# Nanobody contacts on endoribonuclease YbeY

A glutamate on one strand of the target, endoribonuclease YbeY from Acetobacteraceae, stood out in the starting complex: four consecutive residues of the nanobody's CDR2 made backbone hydrogen bonds to it. CDR1 lay against a target helix, and CDR3 ran along another strand and its adjoining loop.

Target sequence: MKRPTAPHAEVLVSDPRWRAALGNVEQLVQRACQMAQRHGNIFPENRPGPSFVFADDRHIRQLNAQFRGKNKPTNVLTFEPPAPMLGGDIILAYETMYREALQARKTLRAHTVHLTVHGLLHLAGYDHHHPGEARQMEGLETFILRRMGFGDPWKPRIYPSC

Starting nanobody: EVQLVESGGGLVQPGGSLRLSCAASGRIFSILAVGWYRQAPGKGRELVAGIGPGGRSTGYADSVKGRFTISRDNAKNTLYLQMNSLRPEDTAVYYCAFLLGRPKGDYGGGLDYWGQGTLVTVSS

Predicted complex (target, then binder):
Amino acid sequence: MKRPTAPHAEVLVSDPRWRAALGNVEQLVQRACQMAQRHGNIFPENRPGPSFVFADDRHIRQLNAQFRGKNKPTNVLTFEPPAPMLGGDIILAYETMYREALQARKTLRAHTVHLTVHGLLHLAGYDHHHPGEARQMEGLETFILRRMGFGDPWKPRIYPSC
Amino acid sequence: EVQLVESGGGLVQPGGSLRLSCAASGRIFSILAVGWYRQAPGKGRELVAGIGPGGRSTGYADSVKGRFTISRDNAKNTLYLQMNSLRPEDTAVYYCAFLLGRPKGDYGGGLDYWGQGTLVTVSS
Repeated sequence: MKRPTAPHAEVLVSDPRWRAALGNVEQLVQRACQMAQRHGNIFPENRPGPSFVFADDRHIRQLNAQFRGKNKPTNVLTFEPPAPMLGGDIILAYETMYREALQARKTLRAHTVHLTVHGLLHLAGYDHHHPGEARQMEGLETFILRRMGFGDPWKPRIYPSC
Repeated sequence: EVQLVESGGGLVQPGGSLRLSCAASGRIFSILAVGWYRQAPGKGRELVAGIGPGGRSTGYADSVKGRFTISRDNAKNTLYLQMNSLRPEDTAVYYCAFLLGRPKGDYGGGLDYWGQGTLVTVSS
């Protein structure tokens, strides 16, 4: 019996710098979803795909302030689905991601695909707060990214805040 | 600060239609999933419809599928619910809300962001 195909993920590019840097962001996200489903089987049946928002530090700082009681940007925020008819939300901050990519000497594309896959695994219930869980999650992330043609996403190590 | 204000409720006969609106303030409306809950007298709150931030991903409760249509206009910071073929069972206070689940990796006391509600009464 074949695994279900990945659902379509909704993509909103709210900061145009993402387009300038990456081109077809929707294709990148859908490839990440397809590879994560193929190798991790992470999408539940009968649930819509997640929403991705390619945003900026300003929006993420506001979300942190309004919903998490924090007034600071972060690279990615991930929210669980609030109901079975919804797929959850992954929101990325351009400036923070750009700085991290430069500091790590990675392309923005590689860093973005890494955090896209990371957010997907987080929504599927993977966790990285304990060493055993972190190793399992990072191992699957690395495997998926290598199948997508990228190097080891944890070298150098950049911890997503989610 | 984010505010949500519902409008468009009223009294309507069975089989009729209403269009609810929700005006939002602030920048984060356009990047969040949003939706409509309703609460009938003596019942719990029920999620009726949700829509993703880009306006393309939608979901509906089984009780309203085919009759209700959710939409959004991010340029106007407005959420809509078109309600057709209304039934007495649809009588409720309808609330606009951000549809965020629990944040991953952080225990946050998120604030509930609900409007004040708009009453829909479906009666002969």

All structures and binding effects here came from computation, not measurement. Numbering is sequential along each chain and follows no antibody scheme. Each trial was compared with the baseline, the best design up to that point.

## CDR2 and the strand glutamate

Trial 1 combined R56Y and G59K. Binder R56 had hydrogen-bonded to target E10 and the V11 backbone, while binder G59 only grazed target M85. Predicted affinity was maintained, and the baseline stood. Y56 rested on target E10 without either bond, and K59 reached target P48, M85 and L86, so gains and losses may have cancelled.

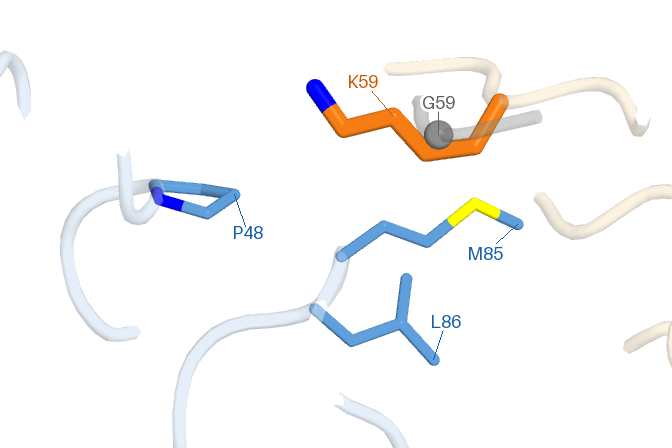
G59K beside target P48, M85 and L86, with the old side chain gray, the new one orange and target residues blue. Only one of the repeated predictions is pictured each time, with dashes for its possible hydrogen bonds; only those that persist from model to model count as bonds in the text.

Trial 2 made G52R and S57N. Binder G52 had skimmed target E10 and S51, and binder S57 had a backbone hydrogen bond to E10. The pair was neutral for predicted binding and was not kept. R52 bonded to the backbone of target G49 and P50, and N57 to E10. Binder G55 and R56 each lost a hydrogen bond, which possibly offset the gain.

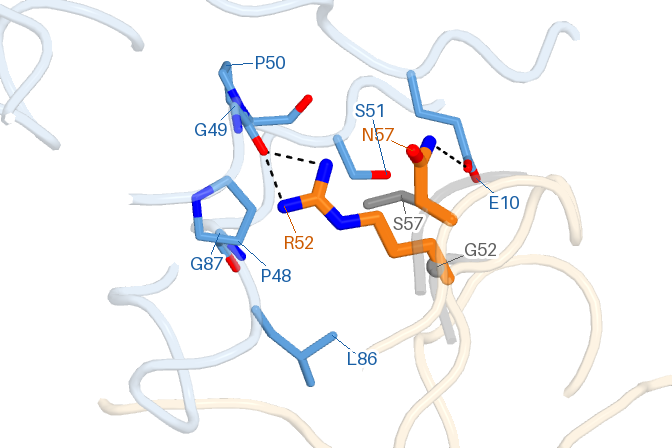
G52R and S57N among target E10, G49, P50 and S51.

Trial 3 paired G52R with G54A, replacing the lightly engaged binder G52 and a glycine whose backbone bonded to target E10. Predicted affinity rose, and this became the baseline. R52 lay against target E10, S51 and L86 and bonded to the G49 backbone, while A54 kept its bond and added packing on E10. Filling the space beside both glycines probably helped, though neither change was tested alone.

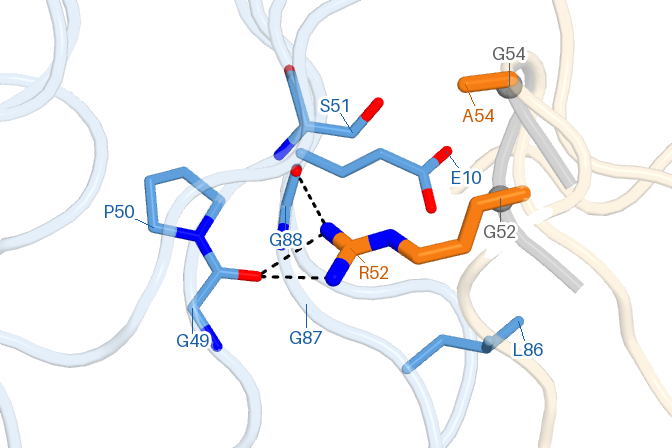
G52R and G54A near target E10, G49, S51 and L86.

## CDR1, CDR3 and the target's charged side chains

Trial 4 examined A33T, P103L and D106E. Binder A33 had brushed target L86, P103 had rested on target F79, and D106 had only marginal contact with target R68 and K70. Modelled binding was enhanced, and all three were carried forward. T33 hydrogen-bonded to target D89, L103 spread over target R68, L77 and F79, and E106 formed a salt bridge with R68. Binder R52 also paired with target D89. The new hydroxyl and the longer side chains could each have contributed.

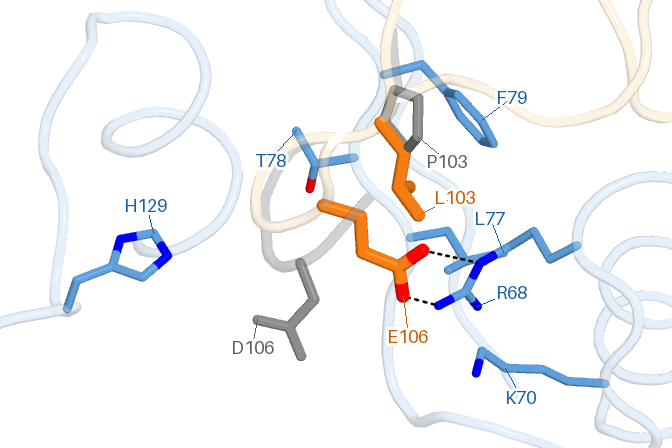
P103L and D106E with target R68, K70, L77 and F79.

Trial 5 introduced T33H, R56H and K104G. Binder T33 had bonded to target D89, and R56 to target E10 and V11. Binder K104 had a backbone bond to target T78, a salt bridge to E80 and contact with H122. The variant was predicted to bind far more loosely and was dropped. H33 touched target L86 in place of D89, H56 kept only the E10 bond, and G104 hardly reached the target. Losing polar contacts in all three loops at once was the likely cause.

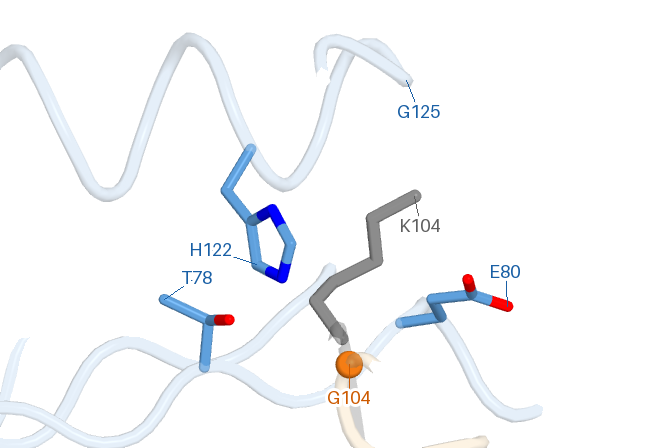
K104G beside target T78, E80, H122 and G125.

## The helix face and the surface under CDR2

Trial 6 tested R27V, L32E and R56Y. Binder R27 had bonded to target Q62 while lying against the like-charged R58. Binder L32 had lightly touched target L63, F67 and I91, and R56 had bonded to target E10 and V11. Predicted affinity worsened greatly, so the baseline stayed. V27 and E32 made only glancing contacts, Y56 lost the V11 bond, and binder I28 left target Q66 and F67. A carboxylate beside the hydrophobic helix face is a plausible cause, because it is costly to strip of water, but it was not isolated.

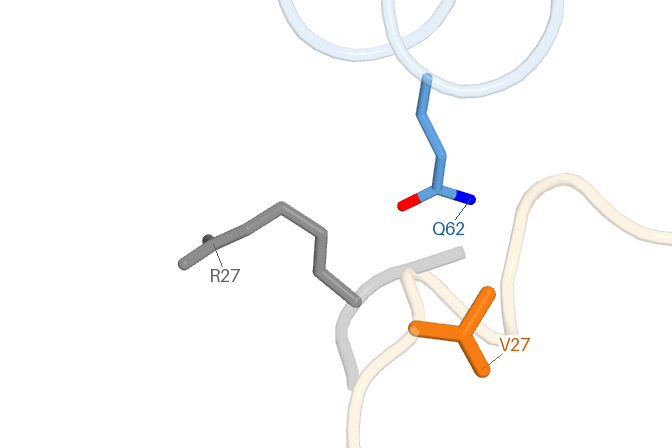
R27V near target Q62, with the old binder laid onto the new pose.

Trial 7 made R52W and Y107P. Binder R52 had a salt bridge to target D89 and bonds to the backbone of G49, G87 and G88, whereas binder Y107 had no stable contact. The pair was favorable for predicted binding and became the baseline. W52 covered target E10, P48, S51 and L86 and kept the G49 bond, while binder T33 gained a backbone bond to target D89. The broad indole may fit this surface better than arginine. P107 made no lasting contact, although it could have helped by stiffening CDR3.

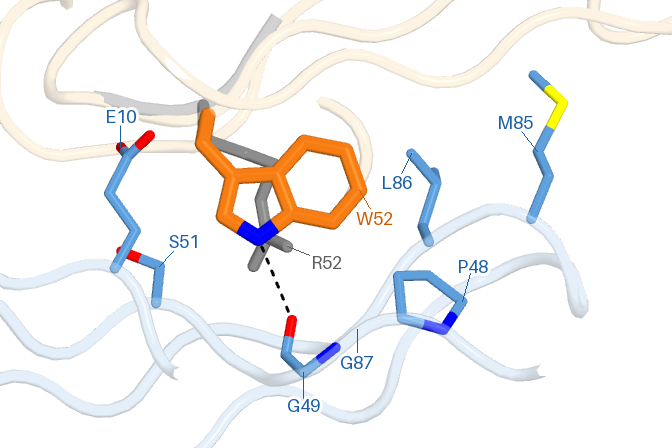
R52W among target E10, P48, G49, S51 and L86.

## Around target D89, E80 and the helix

Trial 8 modified the binder through T33P and R102K. T33 had hydrogen-bonded to target D89, and R102 had leaned on target E80. Computed affinity held steady, and neither change was kept. P33 touched D89 without bonding, while K102 made a backbone bond with E80. The threonine's bonds therefore seemed replaceable, at least in this combination.

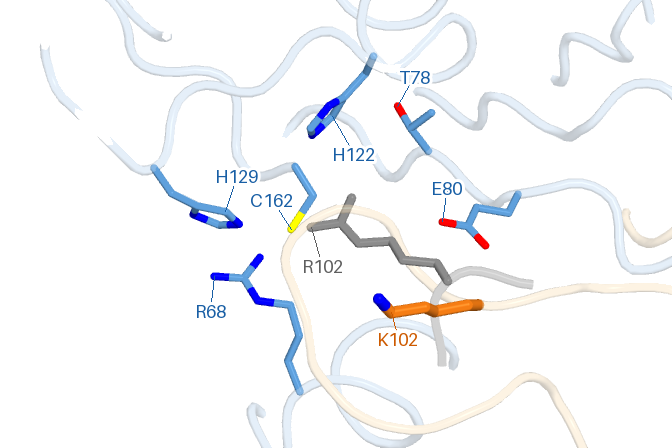
R102K with target R68, T78, E80 and H122.

Trial 9 examined S30Y and L100Y. Binder S30 had scarcely reached target L12, and L100 had sat against target F67, F79 and D89. Predicted binding was essentially unaffected, leaving the baseline in place. Y30 contacted target L12 and S14 and hydrogen-bonded to H59, while Y100 kept target F67 and F79 but lost D89. The contacts do not explain why the added packing brought no gain.

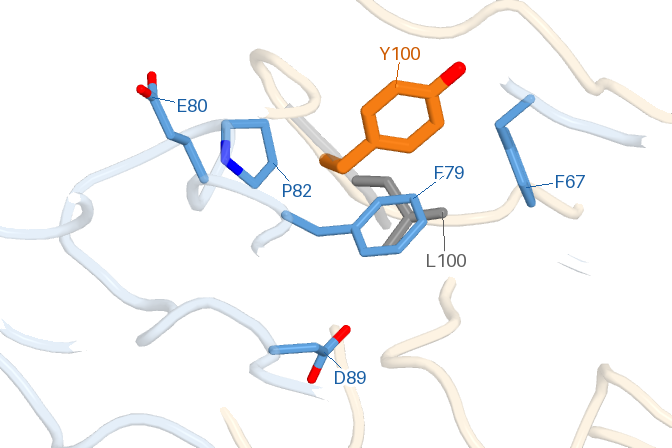
L100Y beside target F67, F79, E80, P82 and D89.

Trial 10 introduced R27F, I28M and Y113F. Binder R27 had lain against target R58, I28 against target Q62 and L63, and Y113 loosely beside target Q66 and F67. The variant was expected to bind as before and was set aside. F27 and M28 both extended onto target H59, and F113 had no persistent contact. Relief of the charge repulsion may have been offset elsewhere, since binder I31 left target L63 and binder T33 lost its backbone bond to target D89.

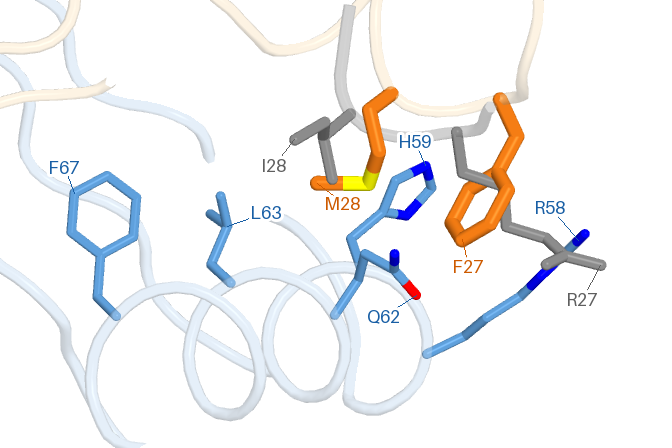
I28M and R27F with target R58, H59, Q62, L63 and F67.

## CDR3 and the neighboring end of CDR1

Trial 11 tested K104Y and Y113R. In this baseline, binder K104 no longer held a stable contact, and Y113 just grazed target Q66 and F67. Predicted affinity was maintained, and the changes were not kept. Y104 made a backbone bond with target T78 and touched H122, D127 and C162, while R113 found no steady partner. These peripheral contacts apparently added little.

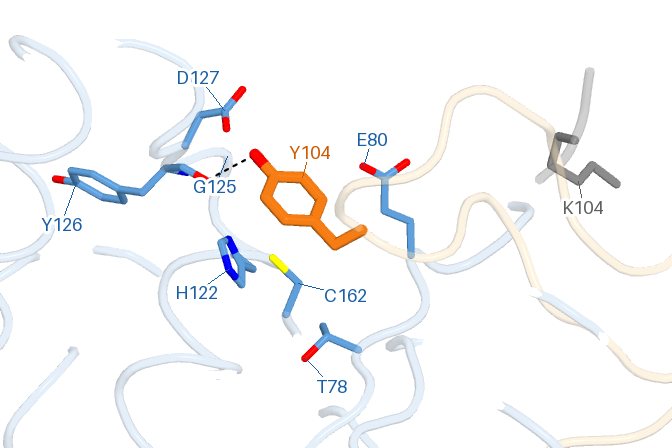
K104Y near target T78, H122, D127 and C162, with the old binder overlaid on the new pose.

Trial 12 made T33G and L99P. Binder T33 had bonded to target D89, and L99 had rested on target L86. The pair was unfavorable for predicted binding and was discarded. G33 hardly met D89, P99 contacted target F67 and F79 instead of L86, and binder W52, P53 and A54 each lost a contact. Glycine and proline both alter backbone preferences, so either could have unsettled the way the loops sat.

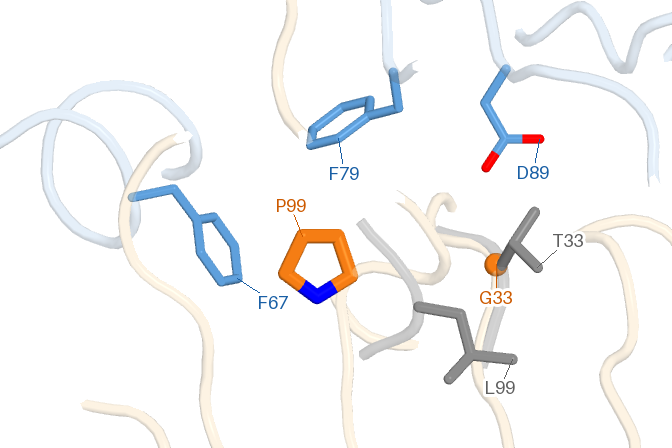
L99P and T33G with target F67, F79 and D89, the old binder laid onto the new pose.

## The CDR2 turn and the CDR3 rim

Trial 13 changed the binder through P53A and R102Y. Binder P53 had lain on target S51 and V53, and R102 on target E80. Modelled affinity held steady, and the baseline remained. Both new residues made only faint contacts, but binder G55 regained its backbone bond to target E10, which perhaps compensated.

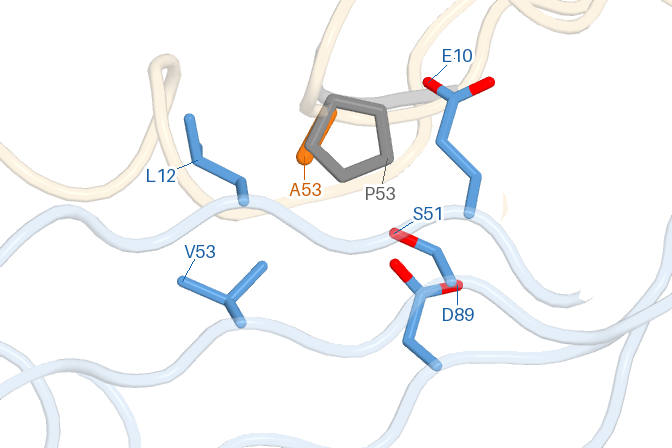
P53A among target E10, L12, S51, V53 and D89.

Trial 14 examined A54G and R56I. Both binder residues had backbone bonds to target E10, with A54 also touching target L12 and R56 bonding to target V11. Predicted binding was about the same, and the pair was not carried forward. G54 and I56 retained only their bonds to E10, suggesting that the backbone did much of the work at these positions.

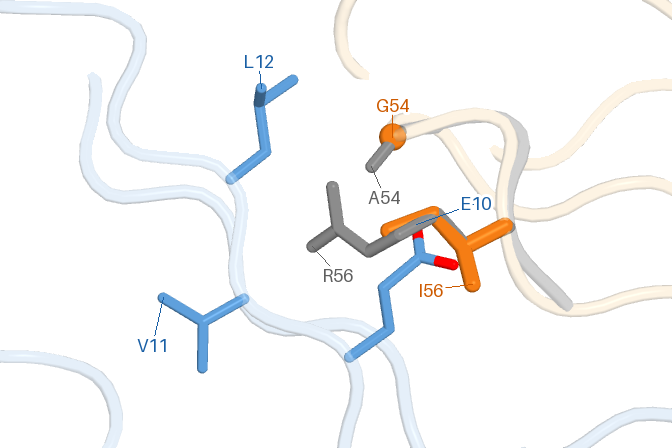
A54G and R56I beside target E10, V11 and L12.

Trial 15 introduced L103G and Y113H. Binder L103 had rested on target F67, and Y113 had skimmed target Q66 and F67. The variant was predicted to bind as before and was not kept. G103 only brushed target E80, while H113 hydrogen-bonded to target Q66. Binder L32 settled against target F67 and F79, possibly standing in for the missing leucine.

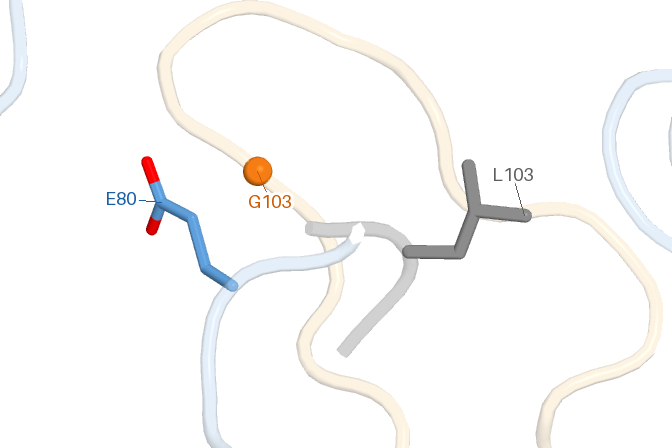
L103G near target E80, with the old binder overlaid on the new pose.

## The whole interface

The best design came from trial 7 and carried A33T, G52W, G54A, P103L, D106E and Y107P relative to the start. It was predicted to bind far better than the starting nanobody, with a confidently modelled interface.

Final nanobody: EVQLVESGGGLVQPGGSLRLSCAASGRIFSILTVGWYRQAPGKGRELVAGIWPAGRSTGYADSVKGRFTISRDNAKNTLYLQMNSLRPEDTAVYYCAFLLGRLKGEPGGGLDYWGQGTLVTVSS

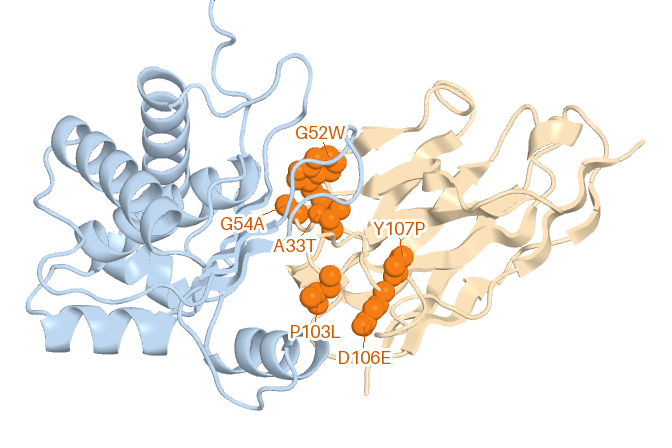
The final complex, with the target pale blue, the binder pale orange and side chains that differ from the start as orange spheres.

The predictions favor a CDR2 backbone that hydrogen-bonds to target E10 through binder positions 54, 56 and 57, with latitude in the side chain at 56. Beside it, they favor a large residue at binder 52, with tryptophan over target P48, S51 and L86 in the best design. Threonine at binder 33 suits target D89, although proline was tolerated.

They also favor hydrophobic side chains at binder 28, 31 and 32 around target L63, at binder 100 on target F67 and F79, and at binder 47 and 99 on target L86. The backbone of binder G101 pairs with that of target E80. Extra aromatics at binder 27, 30 or 104 brought no predicted gain in the combinations tried.

The changes to avoid, each inferred from a combined trial, are a negative charge at binder 32, histidine or glycine at 33, proline at 99, and stripping polar contacts from several loops at once.